# An antibody Fv against a *Pseudanabaena* nucleotidyltransferase domain

The starting design was an antibody Fv that lay across the N-terminal helix and neighbouring strands of a nucleotidyltransferase domain-containing protein from *Pseudanabaena cinerea*. All structures and binding outcomes described here came from a prediction model, not from measurement.

Target sequence: MESKVLLQRIKEIVYEIEPTAQIFLYGSRARANARPDSDWDILILVDGVVNPSRRDRLRHQIYEIEWETGEVICSIIRSRQEWNTPRFQQTPFSKSIEKEAILL

Starting design: VH: EVQLVESGPALVKPTQTLTLTCSFSGFSLSAPLTGFSWIRQPPGKALEWLALIEITPSRDYITYSSSLKTRLTISKDTSKSQVVLTMTNMDPVDTATYYCARSDIDIEEMAVFIDLWGRGTLVTVSS VL: QPVLTQPPSASGTPGQRVTISCSGSSSDGFYNGASWYQQVPGTAPKLLIYGNNARPSGVPDRFSGSKSATSASLAISGLQSEDEADYYCAAVPDVYTGVWVFGGGTKLTVL

The two are predicted to dock like this:
């Protein structure tokens, strides 16, 4: 599947379940190294508490795309409120999102 | 060939609402991860980004300039392959050339950019 | 409120190298790379450089780009008279808003 078509499909499926989500593509160095089967790394920020049921629902839909396309999609799902705390904002991961990510 | 063409009134009176249309040919309005922006340039001045719409089969994703968002509406007319900008309460300071433009991403570069510009349409706001 | 600052003017003589800077107001205002646009007076802008140093088809290799945490630069080597134009940088400085910002533009004069 064409990369942009794949990313748009991920965006649409996530927004069906989580209409206020923000979705970020990151990990560009791995993709730029020309590995044909490199993972797709996405961060999903949602409002409110991320409990296991909520997370599993999103991951199940993403898993269906993986099965259909043969792509590997690594998702991290976080509360926007938790993400915006100083503790999370000081992490190397948060800084890498600010530096390298594309908002989908 | 891929083209963007702006159309709209050349003259608008103060307080009126401006409606601009961008007509697209040579590609789909809902091409994956493709955005359409309006950008303006007052005579002799810098470019100013106004709004972006990304059109998908299921929904549209819209972003507005922070300073102008209360005056702007961007929308689509899929049947005519058009994107439309509406700007309320026009004032002489809004006199500018208005461009529509297409944005894209390069996943390998992890970059966003504007790859295609219309020729622009001059809108003068005067009594 | 992000702002991209460019010098209002730059100049050079034919054959020389000129650089045009673009500075962000935040510590990392170039997360999606800067893009650079050439505007010959009376015409629409045209893309020159995006990302770190990506050049679209048809743009001569004497145009190049670079970036750091808070700034981006456009370099023009082998300066030619047709390079006399206005140059704009653009970026999305805040990844969370997706709002585009243009620099104030640099008028390049070829002496």
């Amino acid at each position: 599947m064409e990369s942009k078509v794949l990313l748009q499909r991920i965006k649409e499926i996530v927004y069906e379940i989580e209409p206020t989500a923000q979705i970020f593509l990151y990990g560009s160095r791995a993709r730029a190294n020309a590995r044909p089967d490199s993972d797709w790394d996405i961060l999903i920020l949602v409002d409110g508490v991320v409990n296991p049921s909520r997370r599993d629902r999103l991951r199940h839909q993403i898993y269906e795309i993986e099965w259909e396309t043969g792509e590997v999609i690594c998702s991290i799902i976080r509360s926007r409120q938790e993400w915006n705390t100083p503790r999370f904002q000081q992490t190397p991961f948060s800084k890498s999102i600010e530096k390298e990510a594309i908002l989908l | 060939e891929v083209q963007l063409v702006e159309s709209g009134p050349a003259l608008v009176k103060p307080t009126q609402t401006l409606t601009l249309t961008c007509s697209f040919s040579g590609f789909s309005l809902s091409a994956p991860l493709t955005g359409f922006s309006w950008i303006r340039q007052p005579p002799g001045k810098a470019l100013e980004w106004l709004a972006l719409i990304e059109i998908t089969p299921s929904r549209d994703y819209i972003t507005y300039s922070s300073s102008l968002k209360t005056r702007l509406t961007i929308s689509k007319d899929t049947s005519k392959s058009q994107v439309v900008l509406t700007m309320t309460n026009m004032d002489p300071v809004d006199t500018a050339t208005y461009y529509c433009a297409r944005s894209d991403i390069d996943i390998e570069e992890m970059a966003v950019f504007i790859d295609l510009w219309g020729r622009g349409t001059l809108v003068t706001v005067s009594s | 409120q992000p702002v991209l600052t460019q010098p209002p003017s730059a100049s050079g003589t034919p054959g020389q190298r000129v650089t045009i800077s673009c500075s962000g107001s935040s510590s990392d205002g170039f997360y999606n790379g800067a893009s650079w646009y050439q505007q010959v007076p009376g015409t629409a802008p045209k893309l020159l450089i995006y990302g770190n140093n990506a050049r679209p088809s048809g743009v001569p290799d004497r145009f190049s780009g670079s970036k750091s945490a808070t700034s981006a630069s456009l370099a023009i080597s082998g300066l030619q008279s047709e390079d006399e134009a206005d140059y704009y940088c653009a970026a999305v400085p805040d990844v969370y808003t997706g709002v585009w910002v243009f620099g104030g533009g640099t008028k390049l004069t070829v002496l």

Binder residues carry the prefix H: (heavy) or L: (light), target residues carry none, and numbering is sequential along each chain.

The heavy chain held the helix. H:P32 and H:L33 rested against K4 and Q8, H:R59 and H:Y61 met Y15, and H:D104 and H:E54 formed salt bridges with K4 and K11, respectively. H:M110 reached L25 and I102, while L:Y96 lay among F24, L45, W83 and E98. Each variant was built on, and compared with, the best design so far, called the baseline.

## 1. H:I107 and L:N32

H:I107→V with L:N32→K left the Fv a stronger predicted binder. The smaller valine in CDR-H3 kept S3 and W40 but released L7. In CDR-L1, asparagine had only grazed A101 and I102, whereas lysine hydrogen-bonded to the backbone of E98 and K99, plausibly outweighing that loss. Both swaps entered the baseline.

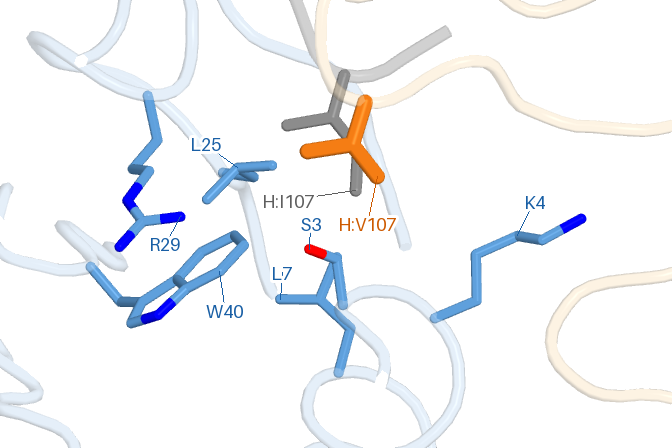
H:I107→V near S3, L7 and W40, with the old side chain gray, the new one orange and target residues blue. Each close-up shows one of several predicted models, with close polar atoms joined by dashes; only those that persist from model to model count as bonds in the text.

## 2. H:V112, L:Y31, L:V95 and L:G98

With H:V112→W, L:Y31→P, L:V95→I and L:G98→R, predicted binding improved. Valine had scarcely reached I102, but tryptophan covered I102 and L104 and hydrogen-bonded to the L103 backbone, chemistry well suited to this hydrophobic tail. In CDR-L3, L:I95 exchanged F24 and A101 for I97 and E98, and L:R98 settled against L103 despite the like charge of K11 nearby. L:P31 loosened the contact with K99. All four swaps were carried forward, their separate contributions unknown.

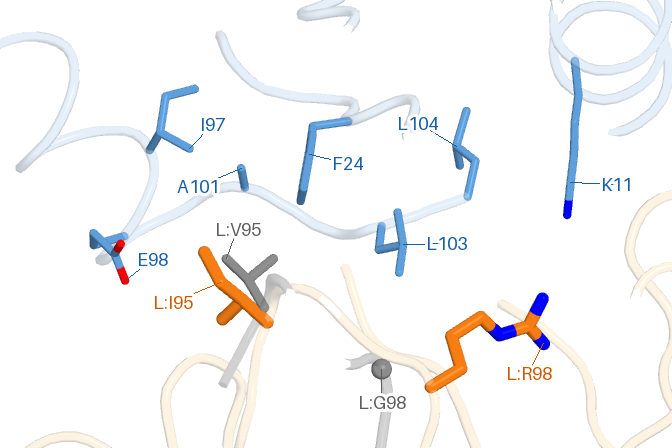
L:V95→I and L:G98→R near K11, I97, E98 and L103.

## 3. H:V107 and H:W112

The model indicated that H:V107→H with H:W112→R greatly weakened the interface. Histidine added S3, L7 and L25 to the W40 contact, though a polar ring may suit these largely nonpolar neighbours poorly. Arginine kept the bond to the L103 backbone but no longer covered I102 and L104, suggesting that the bond could not substitute for hydrophobic burial. The baseline stood.

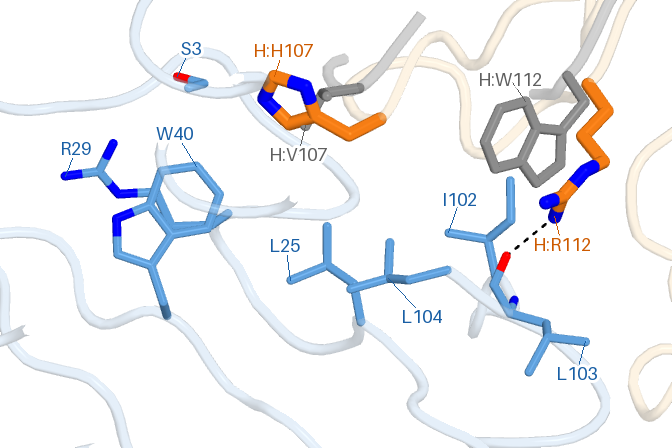
H:V107→H and H:W112→R near L25, W40, I102 and L104.

## 4. H:W112, L:K32, L:D94 and L:V99

H:W112→T, L:K32→H, L:D94→G and L:V99→S together gave a weaker predicted binder and were discarded. Threonine only brushed I102, abandoning the tryptophan's hold on the tail, a likely cost. Histidine moved the CDR-L1 hydrogen bond from the backbone of E100 to that of A101. Neither CDR-L3 position touched the target consistently, before or after.

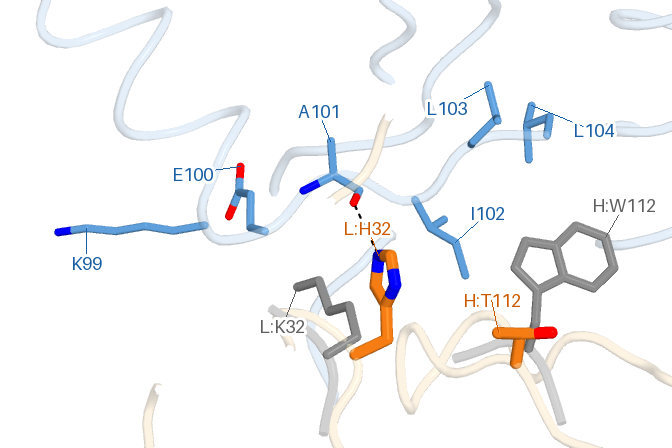
L:K32→H and H:W112→T near E100, A101, I102 and L104.

## 5. H:Y61 and H:I105

Under H:Y61→F and H:I105→Y, computed binding suffered, so neither was kept. Phenylalanine preserved the CDR-H2 contacts with K11 and Y15. The bulkier tyrosine in CDR-H3 retained I102 but lost K4, and H:M110 came away from L25, perhaps reflecting a disturbed loop.

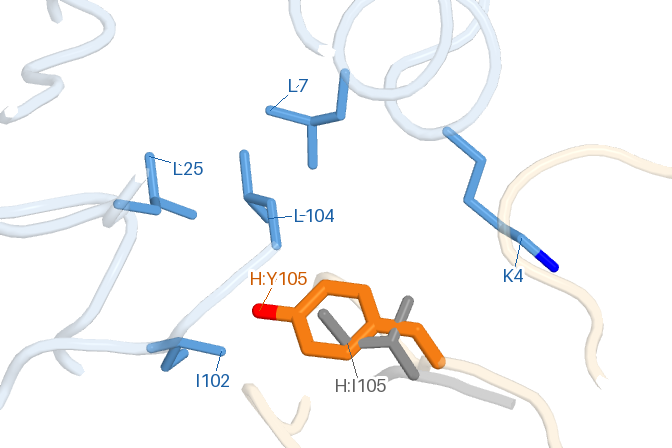
H:I105→Y near K4, L25 and I102.

## 6. H:T56, H:P57 and H:S58

In the model, H:T56→G, H:P57→A and H:S58→T left the interface about as strong as before. Glycine gave up the threonine's contact with Q8 and hydrogen bond to E12, but the backbone of H:A57 bonded to E12 instead, possibly compensating. H:T58 made no lasting contact. The baseline was unchanged.

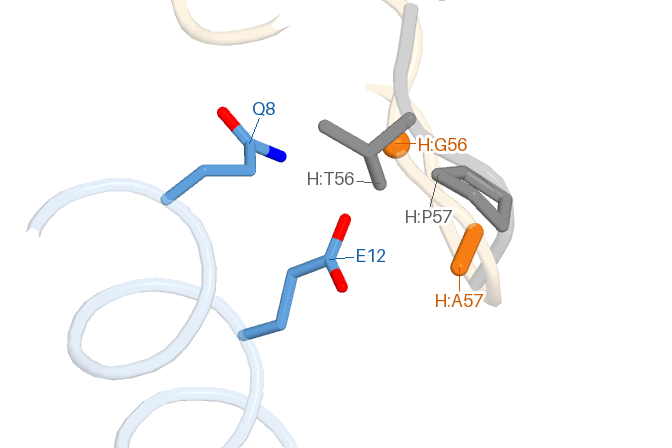
H:T56→G and H:P57→A beside Q8 and E12.

## 7. H:P32, H:L33 and H:M110

H:P32→F, H:L33→W and H:M110→Y left the Fv a far weaker predicted binder. In CDR-H1, phenylalanine kept only V5 and tryptophan only Q8, so both lost K4. Tyrosine in CDR-H3 retained L25 and I102 and bonded to the G27 backbone, but lost A30 and A101. The large rings seemingly fitted less well than the aliphatic residues they replaced, and none was retained.

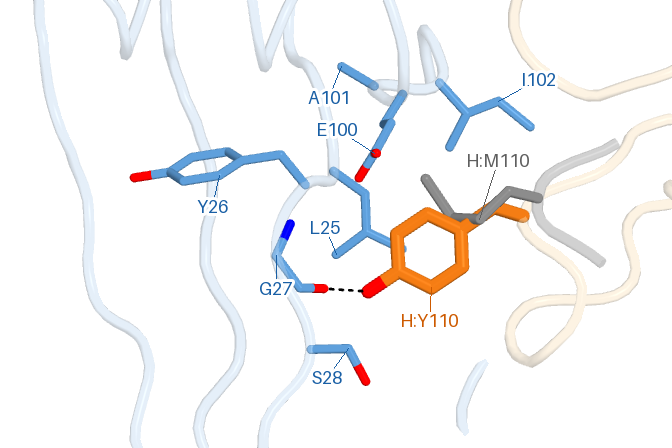
H:M110→Y near L25, Y26, G27 and I102.

## 8. H:S30, H:L33 and H:Y61

For H:S30→N, H:L33→R and H:Y61→F, predicted binding fell sharply, and the baseline stayed. Arginine touched only K4, losing the leucine's hold on L7 and Q8, and the pose shifted. A positive charge may be unwelcome near K4 and K11. H:N30 lost a marginal contact with Q8, while H:F61 again met K11 and Y15.

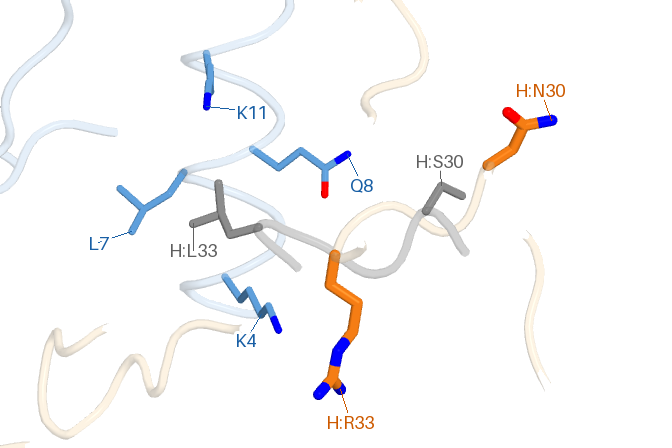
H:L33→R and H:S30→N near K4, L7, Q8 and K11.

## 9. H:E54, H:I105, H:E108 and L:Y96

According to the model, H:E54→P, H:I105→H, H:E108→R and L:Y96→F severely weakened the interface, and the variant was dropped. No reliable pose emerged, so new contacts could not be read. Chemically, proline could not keep the salt bridge to K11, and phenylalanine lacked the hydroxyl available for bonding to W83 and E98.

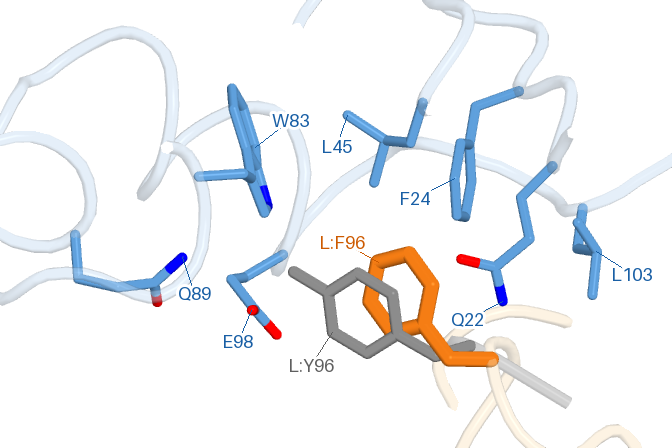
L:Y96→F near F24, W83 and E98, with the variant laid onto the baseline's pose.

## 10. H:Y61, H:A111 and L:Y96

H:Y61→K, H:A111→M and L:Y96→N produced a much weaker predicted binder, which was set aside. Its placement was too uncertain to assign a cause. The swaps did, however, remove the aromatic rings facing Y15 and F24 and add bulk where alanine had skimmed I102.

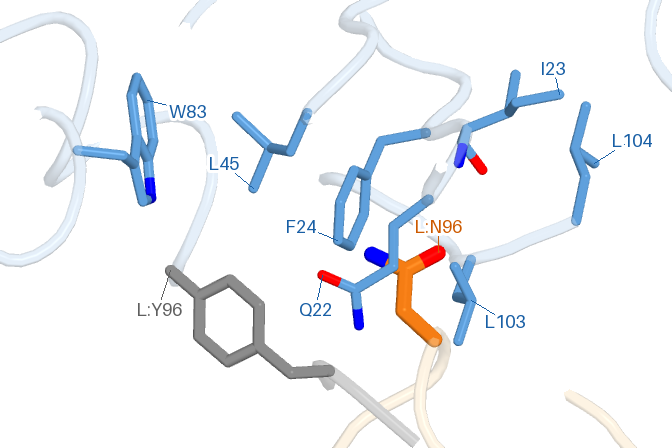
L:Y96→N near F24, L45 and W83, with the variant laid onto the baseline's pose.

## 11. H:F36, H:T56 and H:S58

With H:F36→V, H:T56→G and H:S58→T, computed binding improved. Glycine again surrendered the threonine's contacts, but H:P57 now rested on Q8 and E12. H:T58 bonded to E12 through both backbone and side chain, where serine had hardly reached it. Position H:36 had no persistent target contact with either residue. Variant 6 shared both CDR-H2 swaps without a gain, so the benefit probably depended on keeping H:P57, on an indirect effect of H:V36, or on both. This variant became the baseline.

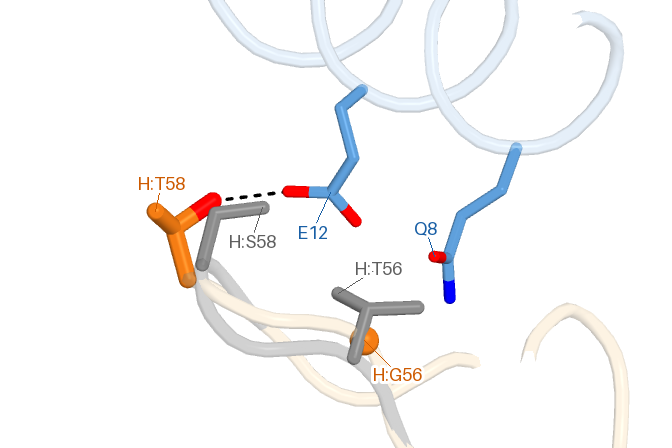
H:T56→G and H:S58→T beside Q8 and E12.

## 12. H:L33, H:G56, H:A111 and L:P31

The model found that H:L33→H, H:G56→R, H:A111→V and L:P31→W greatly weakened the interface, and the baseline held. Histidine replaced the leucine lying against K4, L7 and Q8, and the other swaps enlarged residues at the margin of contact. Without a credible pose, crowding remained only a conjecture.

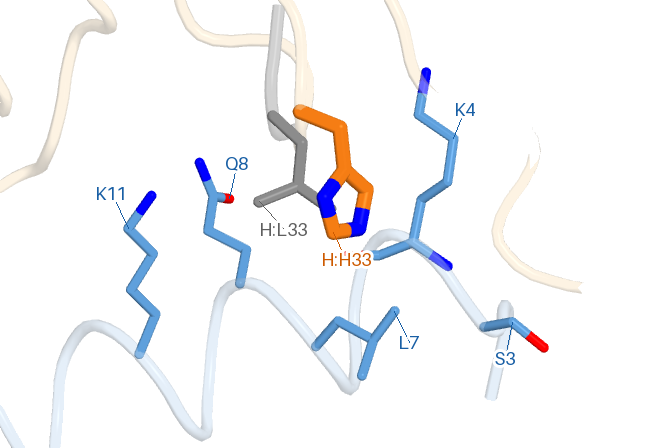
H:L33→H near K4, L7 and Q8, with the variant laid onto the baseline's pose.

## 13. H:I105, L:D28, L:P31 and L:Y96

H:I105→V, L:D28→M, L:P31→E and L:Y96→I left the Fv a far weaker predicted binder and were rejected. Isoleucine only grazed Q22, F24 and L103, forfeiting the tyrosine's packing and hydrogen bonds, probably the main loss. Valine also slackened the contact with K4. L:E31 reached K99, while L:M28 lost a faint contact with E98.

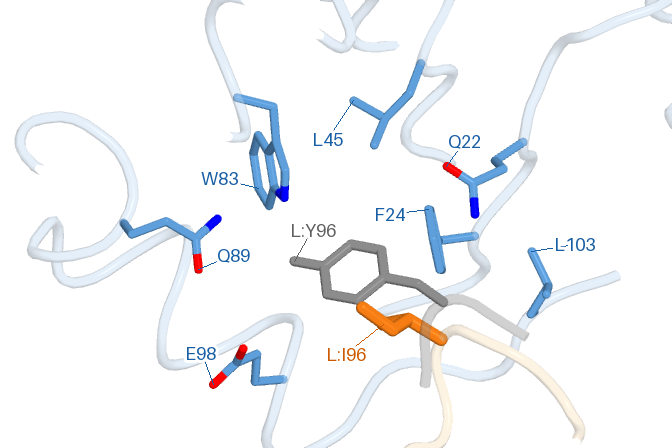
L:Y96→I near Q22, F24, W83 and E98.

## 14. H:P57 and H:Y61

On introducing H:P57→I and H:Y61→K, predicted binding suffered, and neither swap was adopted. Isoleucine held E12 but released Q8. Lysine kept Y15 while losing the tyrosine's contact with K11 and hydrogen bond to E12. Repulsion from K11 may have contributed.

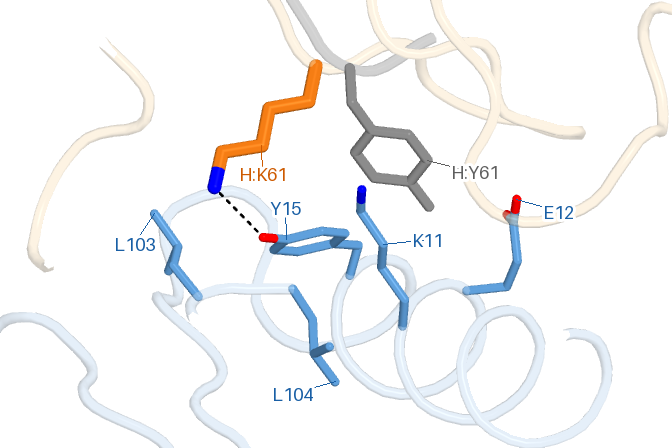
H:Y61→K near K11, E12 and Y15.

## 15. H:W112, L:K32, L:I95 and L:V99

The model reported that H:W112→T, L:K32→P, L:I95→P and L:V99→Y weakened the interface substantially. Threonine again left L104 uncovered. L:P32 touched K99 but could not supply the lysine's hydrogen bond, which in this baseline went to the A30 backbone. L:P95 lost I97, and L:Y99 stayed clear of the target. The losses plausibly accumulated, and the baseline remained.

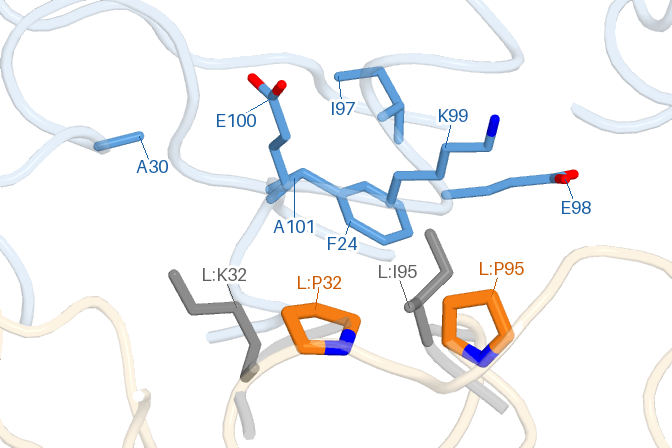
L:I95→P and L:K32→P near A30, I97, E98 and K99.

## 16. H:P57, H:R59 and L:Y96

H:P57→G, H:R59→Y and L:Y96→R gave a roughly equal predicted binder, which did not displace the baseline. Arginine lost the tyrosine's hydrophobic contacts but kept the backbone bond to Q22, bonded to N84 and Q89, and formed a salt bridge with E98. The site therefore seemed to accept a long hydrogen-bond donor. H:Y59 may also have compensated, extending from Y15 to E12 and E16, while glycine loosened the hold on Q8 and E12.

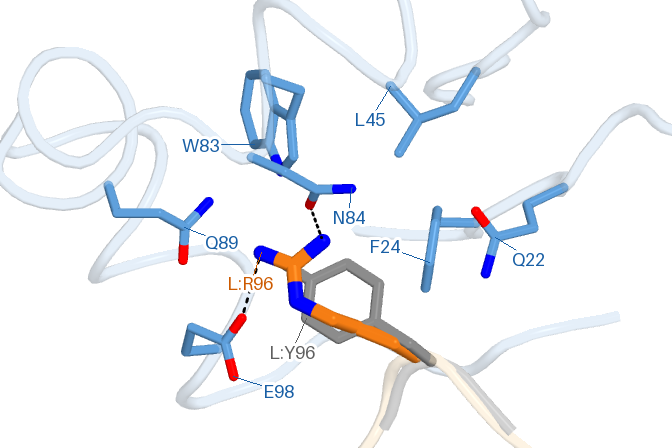
L:Y96→R near Q22, N84, Q89 and E98.

## 17. H:P32, L:D28 and L:R98

With H:P32→N, L:D28→E and L:R98→N, computed binding declined, and the swaps were not kept. H:N32 traded the proline's contacts with K4 and V5 for hydrogen bonds to Q8 and E12. L:N98 removed the like charge near K11 and bonded to the L103 backbone, while L:E28 lost touch with E98. These contacts did not clearly explain the decline, although L:K32 also lost its bond to A30.

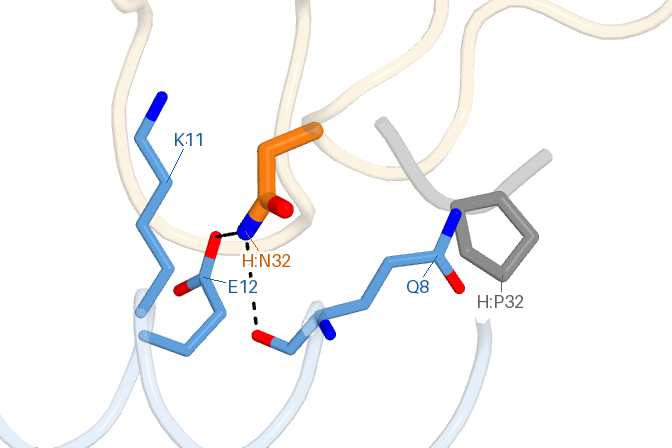
H:P32→N near Q8, K11 and E12, with the baseline laid onto the new pose.

## What the target asks of a binder

Variant 11, which also carried the swaps of variants 1 and 2, was the best design. Its interface was confidently modelled, and its predicted binding far exceeded that of the start.

Final design: VH: EVQLVESGPALVKPTQTLTLTCSFSGFSLSAPLTGVSWIRQPPGKALEWLALIEIGPTRDYITYSSSLKTRLTISKDTSKSQVVLTMTNMDPVDTATYYCARSDIDVEEMAWFIDLWGRGTLVTVSS VL: QPVLTQPPSASGTPGQRVTISCSGSSSDGFPKGASWYQQVPGTAPKLLIYGNNARPSGVPDRFSGSKSATSASLAISGLQSEDEADYYCAAVPDIYTRVWVFGGGTKLTVL

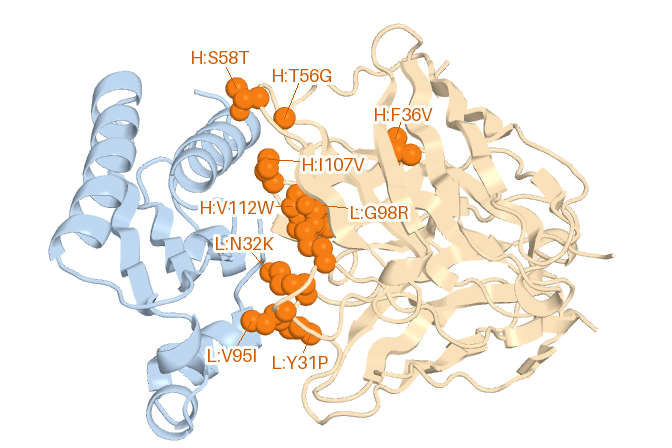
The final complex, with the target pale blue, the binder pale orange and side chains differing from the start as orange spheres.

Because swaps came in groups, preferences at single positions remain inferences. Along the helix, the predictions favored compact nonpolar residues at H:P32, H:L33 and H:I105, acids at H:D104 and H:E54 opposite K4 and K11, hydrogen bonds from H:T58 to E12, and tyrosine at H:61 against K11 and Y15.

Beyond the helix, they favored a small aliphatic residue at H:107, methionine at H:110 against L25 and I102, and tryptophan at H:112 over the hydrophobic tail. In the light chain, they favored lysine at L:32 for bonding to the target's backbone, isoleucine at L:95, and a long donor reaching E98 from L:96, either tyrosine or possibly arginine.

The changes to avoid, by the same predictions, were bulky or polar replacements at H:32 and H:33, lysine beside K11 at H:61, removal of the H:112 ring, and side chains at L:96 unable to bond to E98.